The target was an amidohydrolase family protein from Lachnospiraceae, possibly a single domain of it. Its site comprised a strand, the flanking helices and nearby loops.

Target sequence: MFWKICEIAAEVSLPLQCHTGMGQVIDTNILQLNNVIKNNPETKFVLLHCGFPWVDDLFSIVDGYPNLYPDLTWLPILSYTASKRVMHQLIEMSQIDKICWGCDTWTVEESYGSLLEFRFSLCSVLREKIEDGYLSVNNAKDIIDKILFDNAGKIYV

Starting minibinder, 91 residues: RLSKDRIRKALKLLRVIKAEFGDDDDDDPDPEAFDNEDFALALQVDMASLNTDNPKSVPIKVVLIPANGAGSSIAISISRAIEILERPLNS

Computed backbone of the complex, before any changes:
Amino acid sequence: MFWKICEIAAEVSLPLQCHTGMGQVIDTNILQLNNVIKNNPETKFVLLHCGFPWVDDLFSIVDGYPNLYPDLTWLPILSYTASKRVMHQLIEMSQIDKICWGCDTWTVEESYGSLLEFRFSLCSVLREKIEDGYLSVNNAKDIIDKILFDNAGKIYV
Amino acid sequence: RLSKDRIRKALKLLRVIKAEFGDDDDDDPDPEAFDNEDFALALQVDMASLNTDNPKSVPIKVVLIPANGAGSSIAISISRAIEILERPLNS
């Protein structure tokens, strides 16, 4: 039955957003979706909340699946530390083009608040990487454009 | 932006989903208050609800995503999404 949903999403070219993790229900960690993602390569999987608190599951598979897209909209609100860790590691793993923001909000107030928290976390990560000499200022500006503006247009075409 | 052919195909498949899975419109926001003329679509499911053998207990939502990159999206019931998508075809 979940497989049928994946097939339908692929047939109409609609991304499939999945609420993952949140620590309240076992078996909601991202690795539980490994076989589904592997066997549905034409379905775009958007992983809401990055499997928080089990964010390491994301890092174990994100590079291996071109159809997997982490969504970070709520992650800074859930945990500032986790959001920065996920951002640092996705940048280091060259997964910037897959990062989504802007999904799973109910109101304009929620969207604006999540944007402010996300921008704060992202700017903090990029500042640290510039100070460490890992990124140039121009590299950081390109990353901001991708994450905040360009990626959603490519994923949700 | 969806073409009419894509809208018709999406409607057919959303009706299949509605017949087989749960559809819960209790908390739907007013989609007409959604201030965008152009939007993309996605399907949304809770991973936690997929540990059941009962498809009627698996709610599926449709997400409207602004095409202008504003970053605000809403998730609505399948019934409400069908209603919205039928408007361009019936006018």

Structures and outcomes alike came from computation, and none was measured. Each round mutated the reference, the best binder so far.

The binder's first strand paired with target Pro15, Gln17 and His19 through backbone hydrogen bonds. Its first helix lay along the target's N-terminal helix, and its second reached target Phe2 and Leu33.

Round 1 introduced Val63Thr, which was predicted to match the reference. On the binder's second strand, threonine kept valine's contact with target Gln17 and added a hydrogen bond, perhaps only replacing one to water.

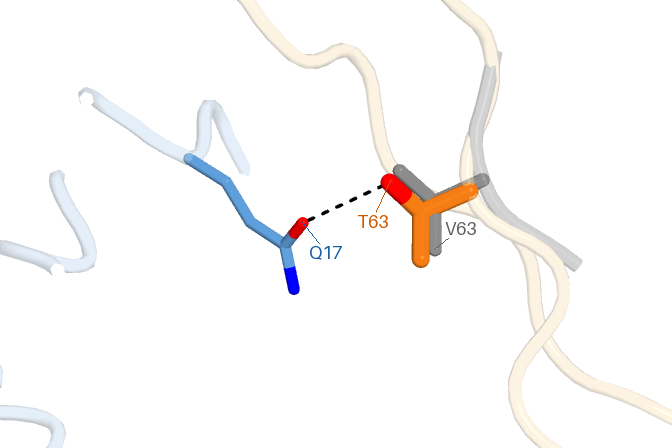
Val63Thr beside target Gln17, with the old side chain gray, the new one orange and target residues blue. In every panel, a dashed line is a polar contact in that particular model; some don't hold up in repeat predictions, and the text doesn't count them.

In round 2, the binder with Ile17Val/Asp46Leu equalled the reference in modelled binding. Val17, in the first helix, still met target Ile8. On the pairing strand, Leu46 touched target His19 without aspartate's hydrogen bond, but binder Gln44 gained one to that histidine, possibly compensating.

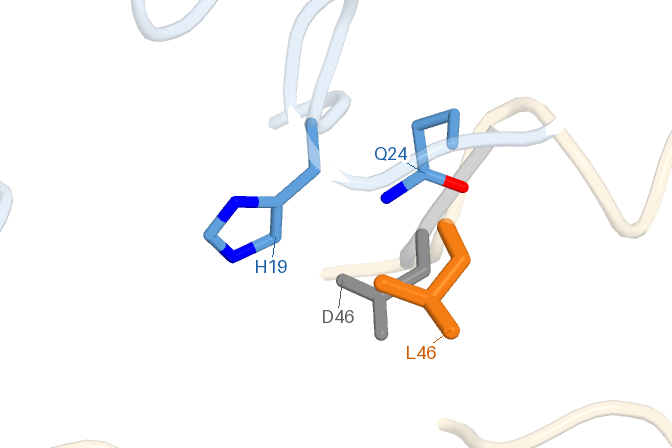
Asp46Leu with target His19 and Gln24.

For Asp27Met/Met47Ser/Val63Gln in round 3, predicted affinity was flat. Loop position 27 made no steady contact either way, and Gln63 still touched target Gln17. In the second helix, Ser47 gave up target Thr20, Thr28 and Gln32 but kept Leu33 and added a hydrogen bond to the His19 backbone.

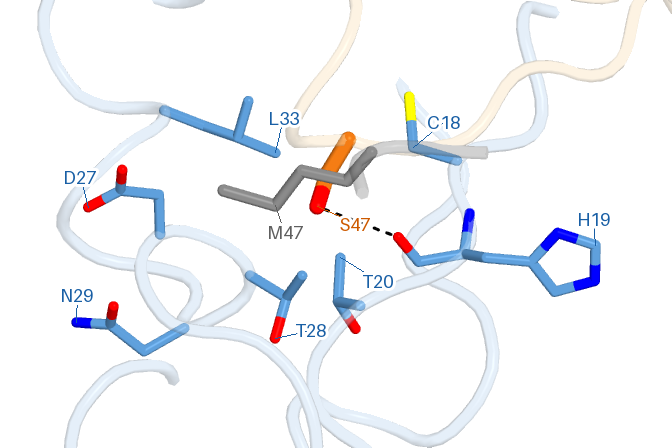
Met47Ser with target Cys18, His19, Thr20, Asp27, Thr28, Asn29 and Leu33.

With Leu43Val/Gly71Ala in round 4, the reference was expected to be matched. Val43 preserved the strand pairing while trading target Ala9 for Leu14 and Leu16, one hydrophobic contact for others. Loop residue Ala71 rested against target Trp101, which glycine had only grazed, and its backbone hydrogen-bonded to Ser111.

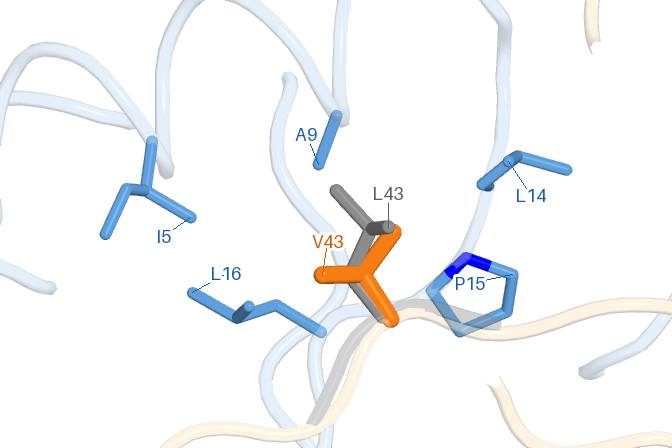
Leu43Val with target Ile5, Ala9, Leu14, Pro15 and Leu16.

Round 5's binder, with Phe21Val/Ala40Glu/Gln44His, underperformed the reference in predicted binding. The smaller Val21, in the first helix, kept target Met1 but lost Ile5, while Glu40 still met Tyr156. On the pairing strand, His44 kept a hydrogen bond to target Gln17 but lost the one to Asp104 and the Leu48 contact. Either position's losses could have mattered.

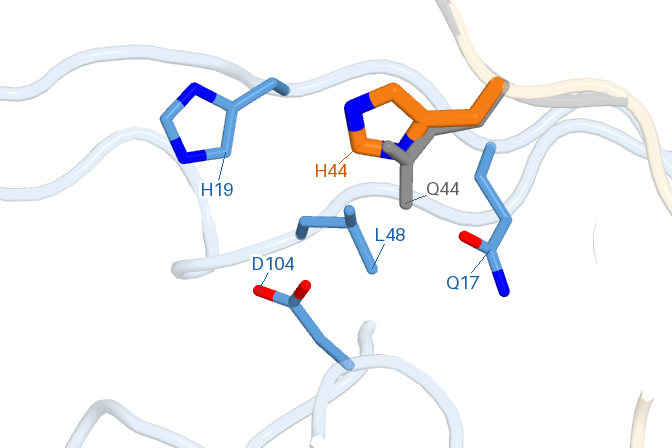
Gln44His with target Gln17, His19, Leu48 and Asp104.

Asn54Asp in round 6 left computed affinity about level. This loop residue went from brushing target Met1 to no steady contact. The salt bridge from binder Glu20 to target Lys4 also vanished, at no evident cost.

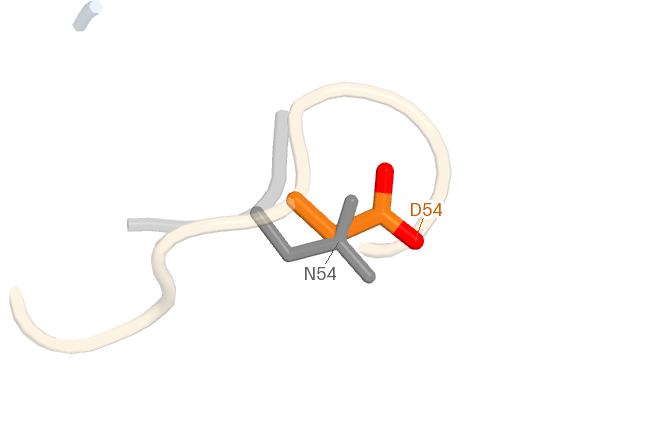
Asn54Asp, with no target residue close enough to draw.

Round 7 brought Arg6Asn/Glu20Met/Asp27Ala and a predicted tie with the reference. In the first helix, Asn6 lost arginine's faint contacts, and Met20 replaced the salt bridge with packing against target Met1 and Lys4. Ala27 only skimmed target Trp106. The charge pair again seemed dispensable.

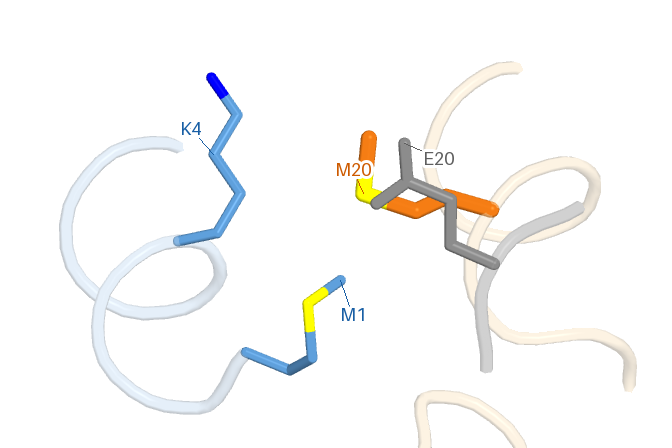
Glu20Met with target Met1 and Lys4.

In round 8, the binder with Leu13Gln/Ile17Leu/Ser73Pro was predicted to outbind the reference, and it became the new one. In the first helix, Gln13 kept target Val12 and exchanged Glu11 for Ile8, which Leu17 also touched. Pro73 traded serine's hydrogen bonds to target Gly102, Asp104 and Thr105 for contact with Cys103. Proline may have stiffened its loop, but no mutation was tested alone.

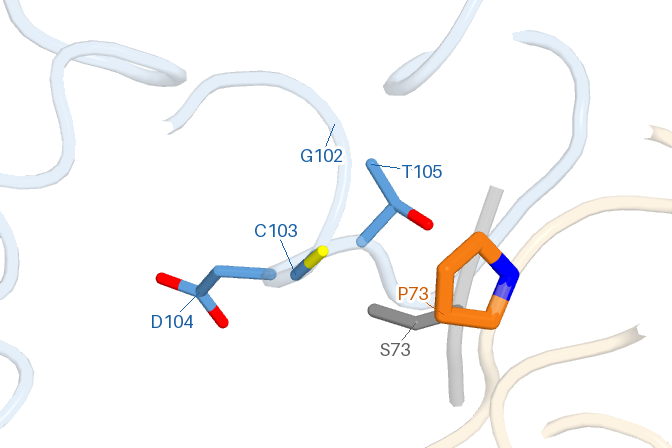
Ser73Pro with target Gly102, Cys103, Asp104 and Thr105.

Modelled affinity stayed flat for Pro29Trp/Met47Ser/Ile65Met in round 9. Loop position 29 remained off the interface, and Ser47 again swapped packing for a hydrogen bond to the target's His19 backbone. On the second strand, Met65 added target Cys103 to its Tyr156 contact.

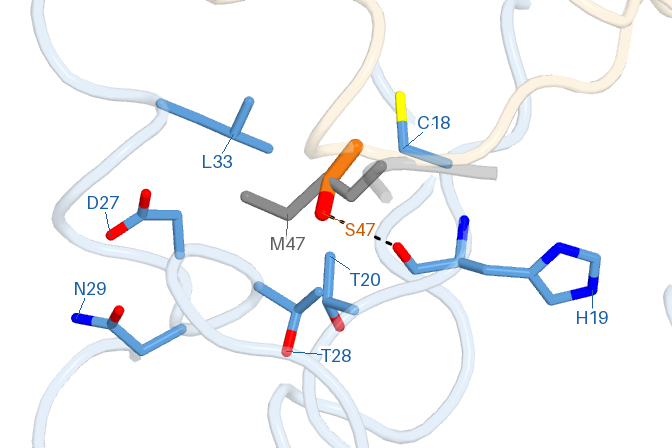
Met47Ser with target Cys18, His19, Thr20, Asp27, Thr28, Asn29 and Leu33.

Against Leu50Val in round 10, the reference remained the better predicted binder. This second-helix residue touched target Phe2 both before and after, and binder Gln13 even gained a hydrogen bond to target Glu11. The contacts did not explain the decline.

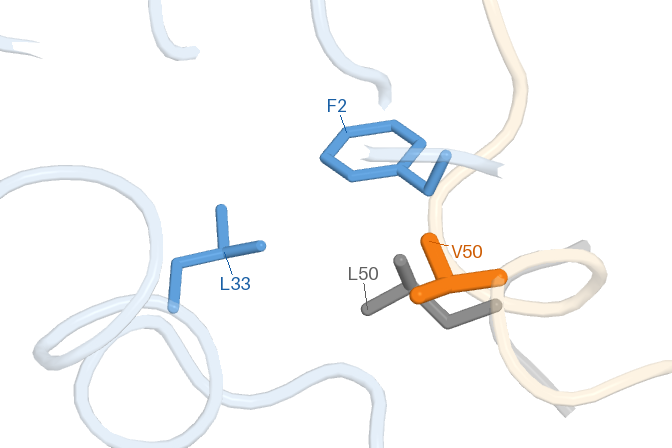
Leu50Val with target Phe2 and Leu33.

In round 11, the binder with Val63Thr matched the reference computationally. Threonine turned a marginal contact with target Gln17 into packing and a hydrogen bond, again without evident benefit.

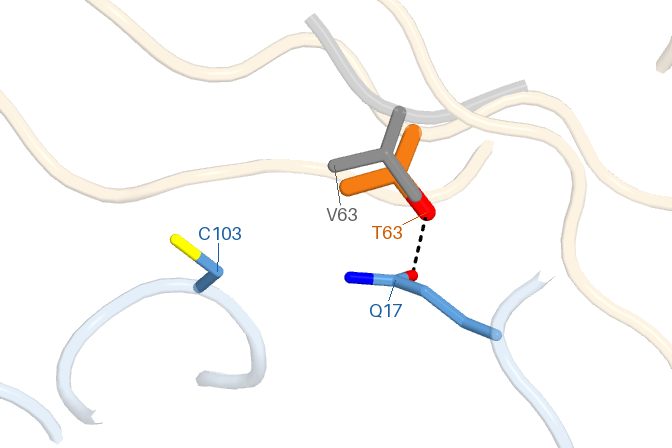
Val63Thr with target Gln17 and Cys103.

With Ala42Val/Ile74Gln in round 12, predicted affinity fell sharply. On the pairing strand, Val42 added target Gln17 to alanine's contacts with Pro15 and Tyr156. Position 74, on the third strand, only grazed target Thr105 either way. Binder Arg6 and Thr52 lost their contacts with target Val157 and Met1, respectively. Valine may have crowded a tight spot, or glutamine may have unsettled the binder's fold.

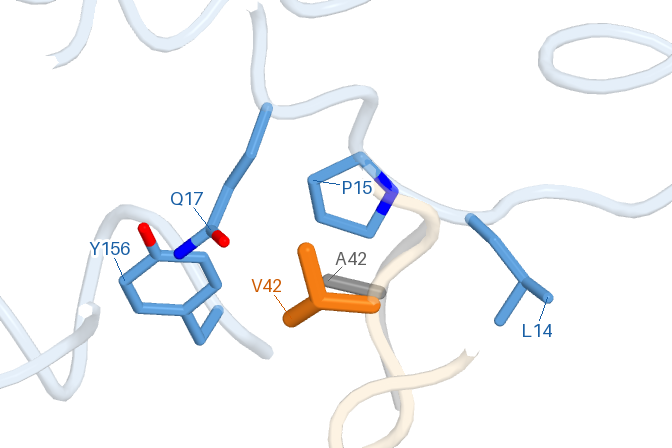
Ala42Val with target Leu14, Pro15, Gln17 and Tyr156.

Round 13 tried Ala42Met/Gln44Leu/Val63Phe, leaving the reference far ahead as a predicted binder. The complex could not be modelled reliably, so the new contacts were unknown. Added bulk at 42 or 63, or removal of the Gln44 hydrogen bond to target Gln17, could have disrupted docking.

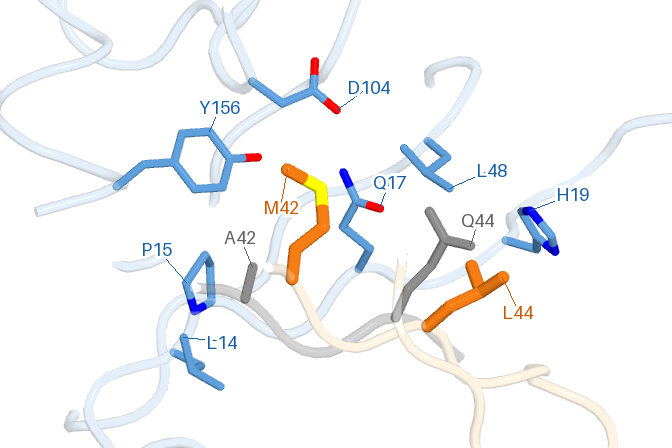
Ala42Met and Gln44Leu with target Leu14, Pro15, Gln17, His19, Leu48, Asp104 and Tyr156.

In round 14, the binder with Met47Val outperformed the reference in modelled binding and replaced it. Valine kept the backbone bond to target His19 and the Thr28 and Leu33 contacts, shedding Thr20 and Asn29, while binder Leu50 gained Leu33. A compact hydrophobic side chain may have seated the second helix better than flexible methionine or polar serine.

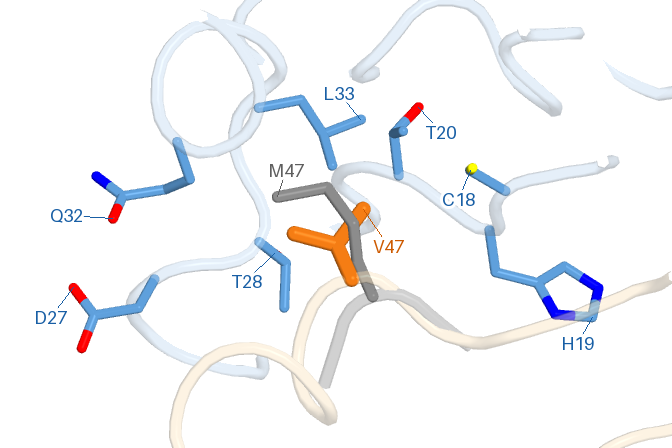
Met47Val with target Cys18, His19, Thr20, Asp27, Thr28, Gln32 and Leu33.

For Ala10Ile/Leu50Val in round 15, predicted affinity rose, and both were carried forward. In the first helix, Ile10 nestled against target Val12 and Leu14, where alanine had hardly reached Val12. Val50 kept target Phe2 and Leu33 but lost Gln32. Binder Leu17 also gained target Ile5, and Ser72 hydrogen-bonded to target Ser111. Since Leu50Val had fared worse alone, Ile10 was a plausible contributor, although the newly present Val47 could have changed what suited position 50.

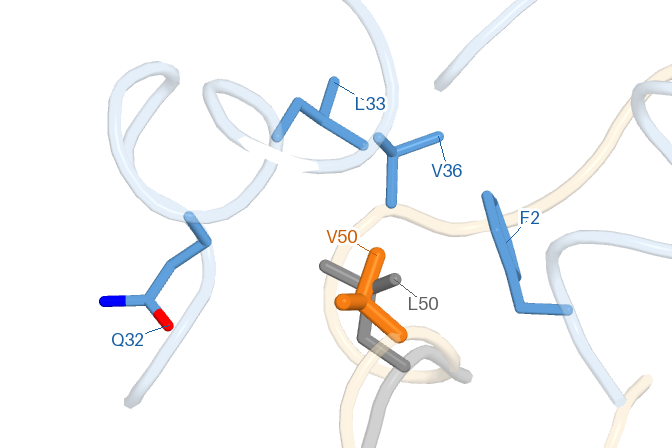
Leu50Val with target Phe2, Gln32, Leu33 and Val36.

Against Phe21Met/Gln44Asn/Ser72His in round 16, the reference was expected to bind better. Met21 lost target Lys4 and Ile5. The shorter Asn44 hydrogen-bonded to target Gln17 and His19 but no longer reached Leu48, and binder Asp46 lost its bond to His19. His72 traded the Ser111 bond for contact with target Trp106. As in round 5, the decline accompanied reduced packing at both 21 and 44.

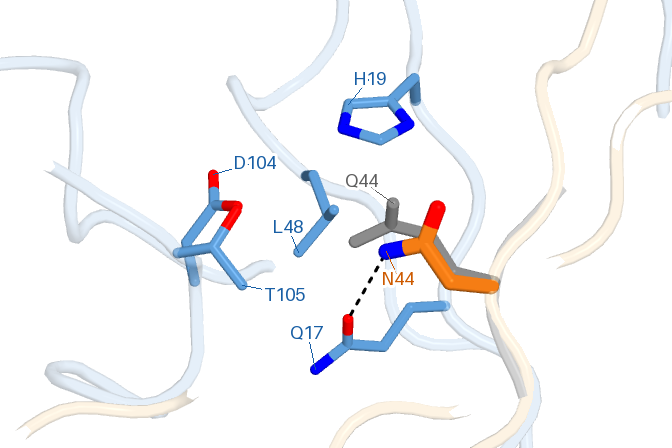
Gln44Asn with target Gln17, His19, Leu48, Asp104 and Thr105.

The best design came from round 15 and carried Ala10Ile/Leu13Gln/Ile17Leu/Met47Val/Leu50Val/Ser73Pro. Its predicted binding far surpassed the start's, with a confidently modelled interface.

Final sequence: RLSKDRIRKILKQLRVLKAEFGDDDDDDPDPEAFDNEDFALALQVDVASVNTDNPKSVPIKVVLIPANGAGSPIAISISRAIEILERPLNS

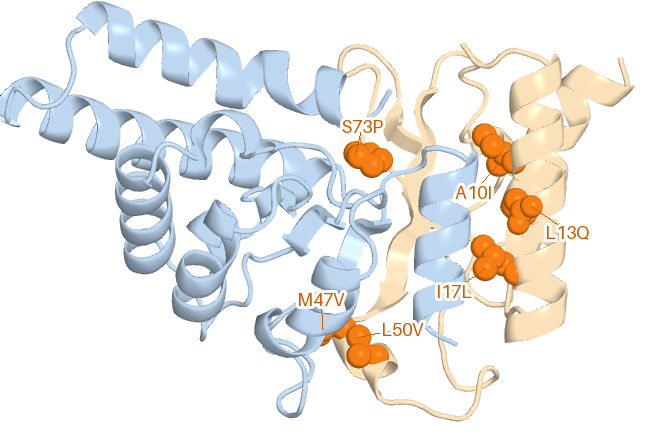
The final complex, target pale blue and binder pale orange, with side chains differing from the start as orange spheres.

The predictions favored a binder whose residues 43, 45 and 47 paired through their backbones with target Pro15, Gln17 and His19, flanked by hydrophobic packing. Ile10, Leu17 and aromatic Phe21 covered the target's N-terminal helix and Leu14, while Val47 and Val50 met target Leu33. Among the retained mutations, only the compact Val47 improved the prediction when tested alone.

The preferred strand kept a small Ala42 against target Pro15 and Tyr156, and a long, polar Gln44 that hydrogen-bonded to target Gln17 while reaching Leu48. Enlarging 42 or replacing Phe21 or Gln44 looked best avoided, though each was tested only in combination, as did shortening Leu50 alone beside Met47. An extra hydrogen bond from position 63, the salt bridge to target Lys4 and changes in loops away from the interface made little predicted difference.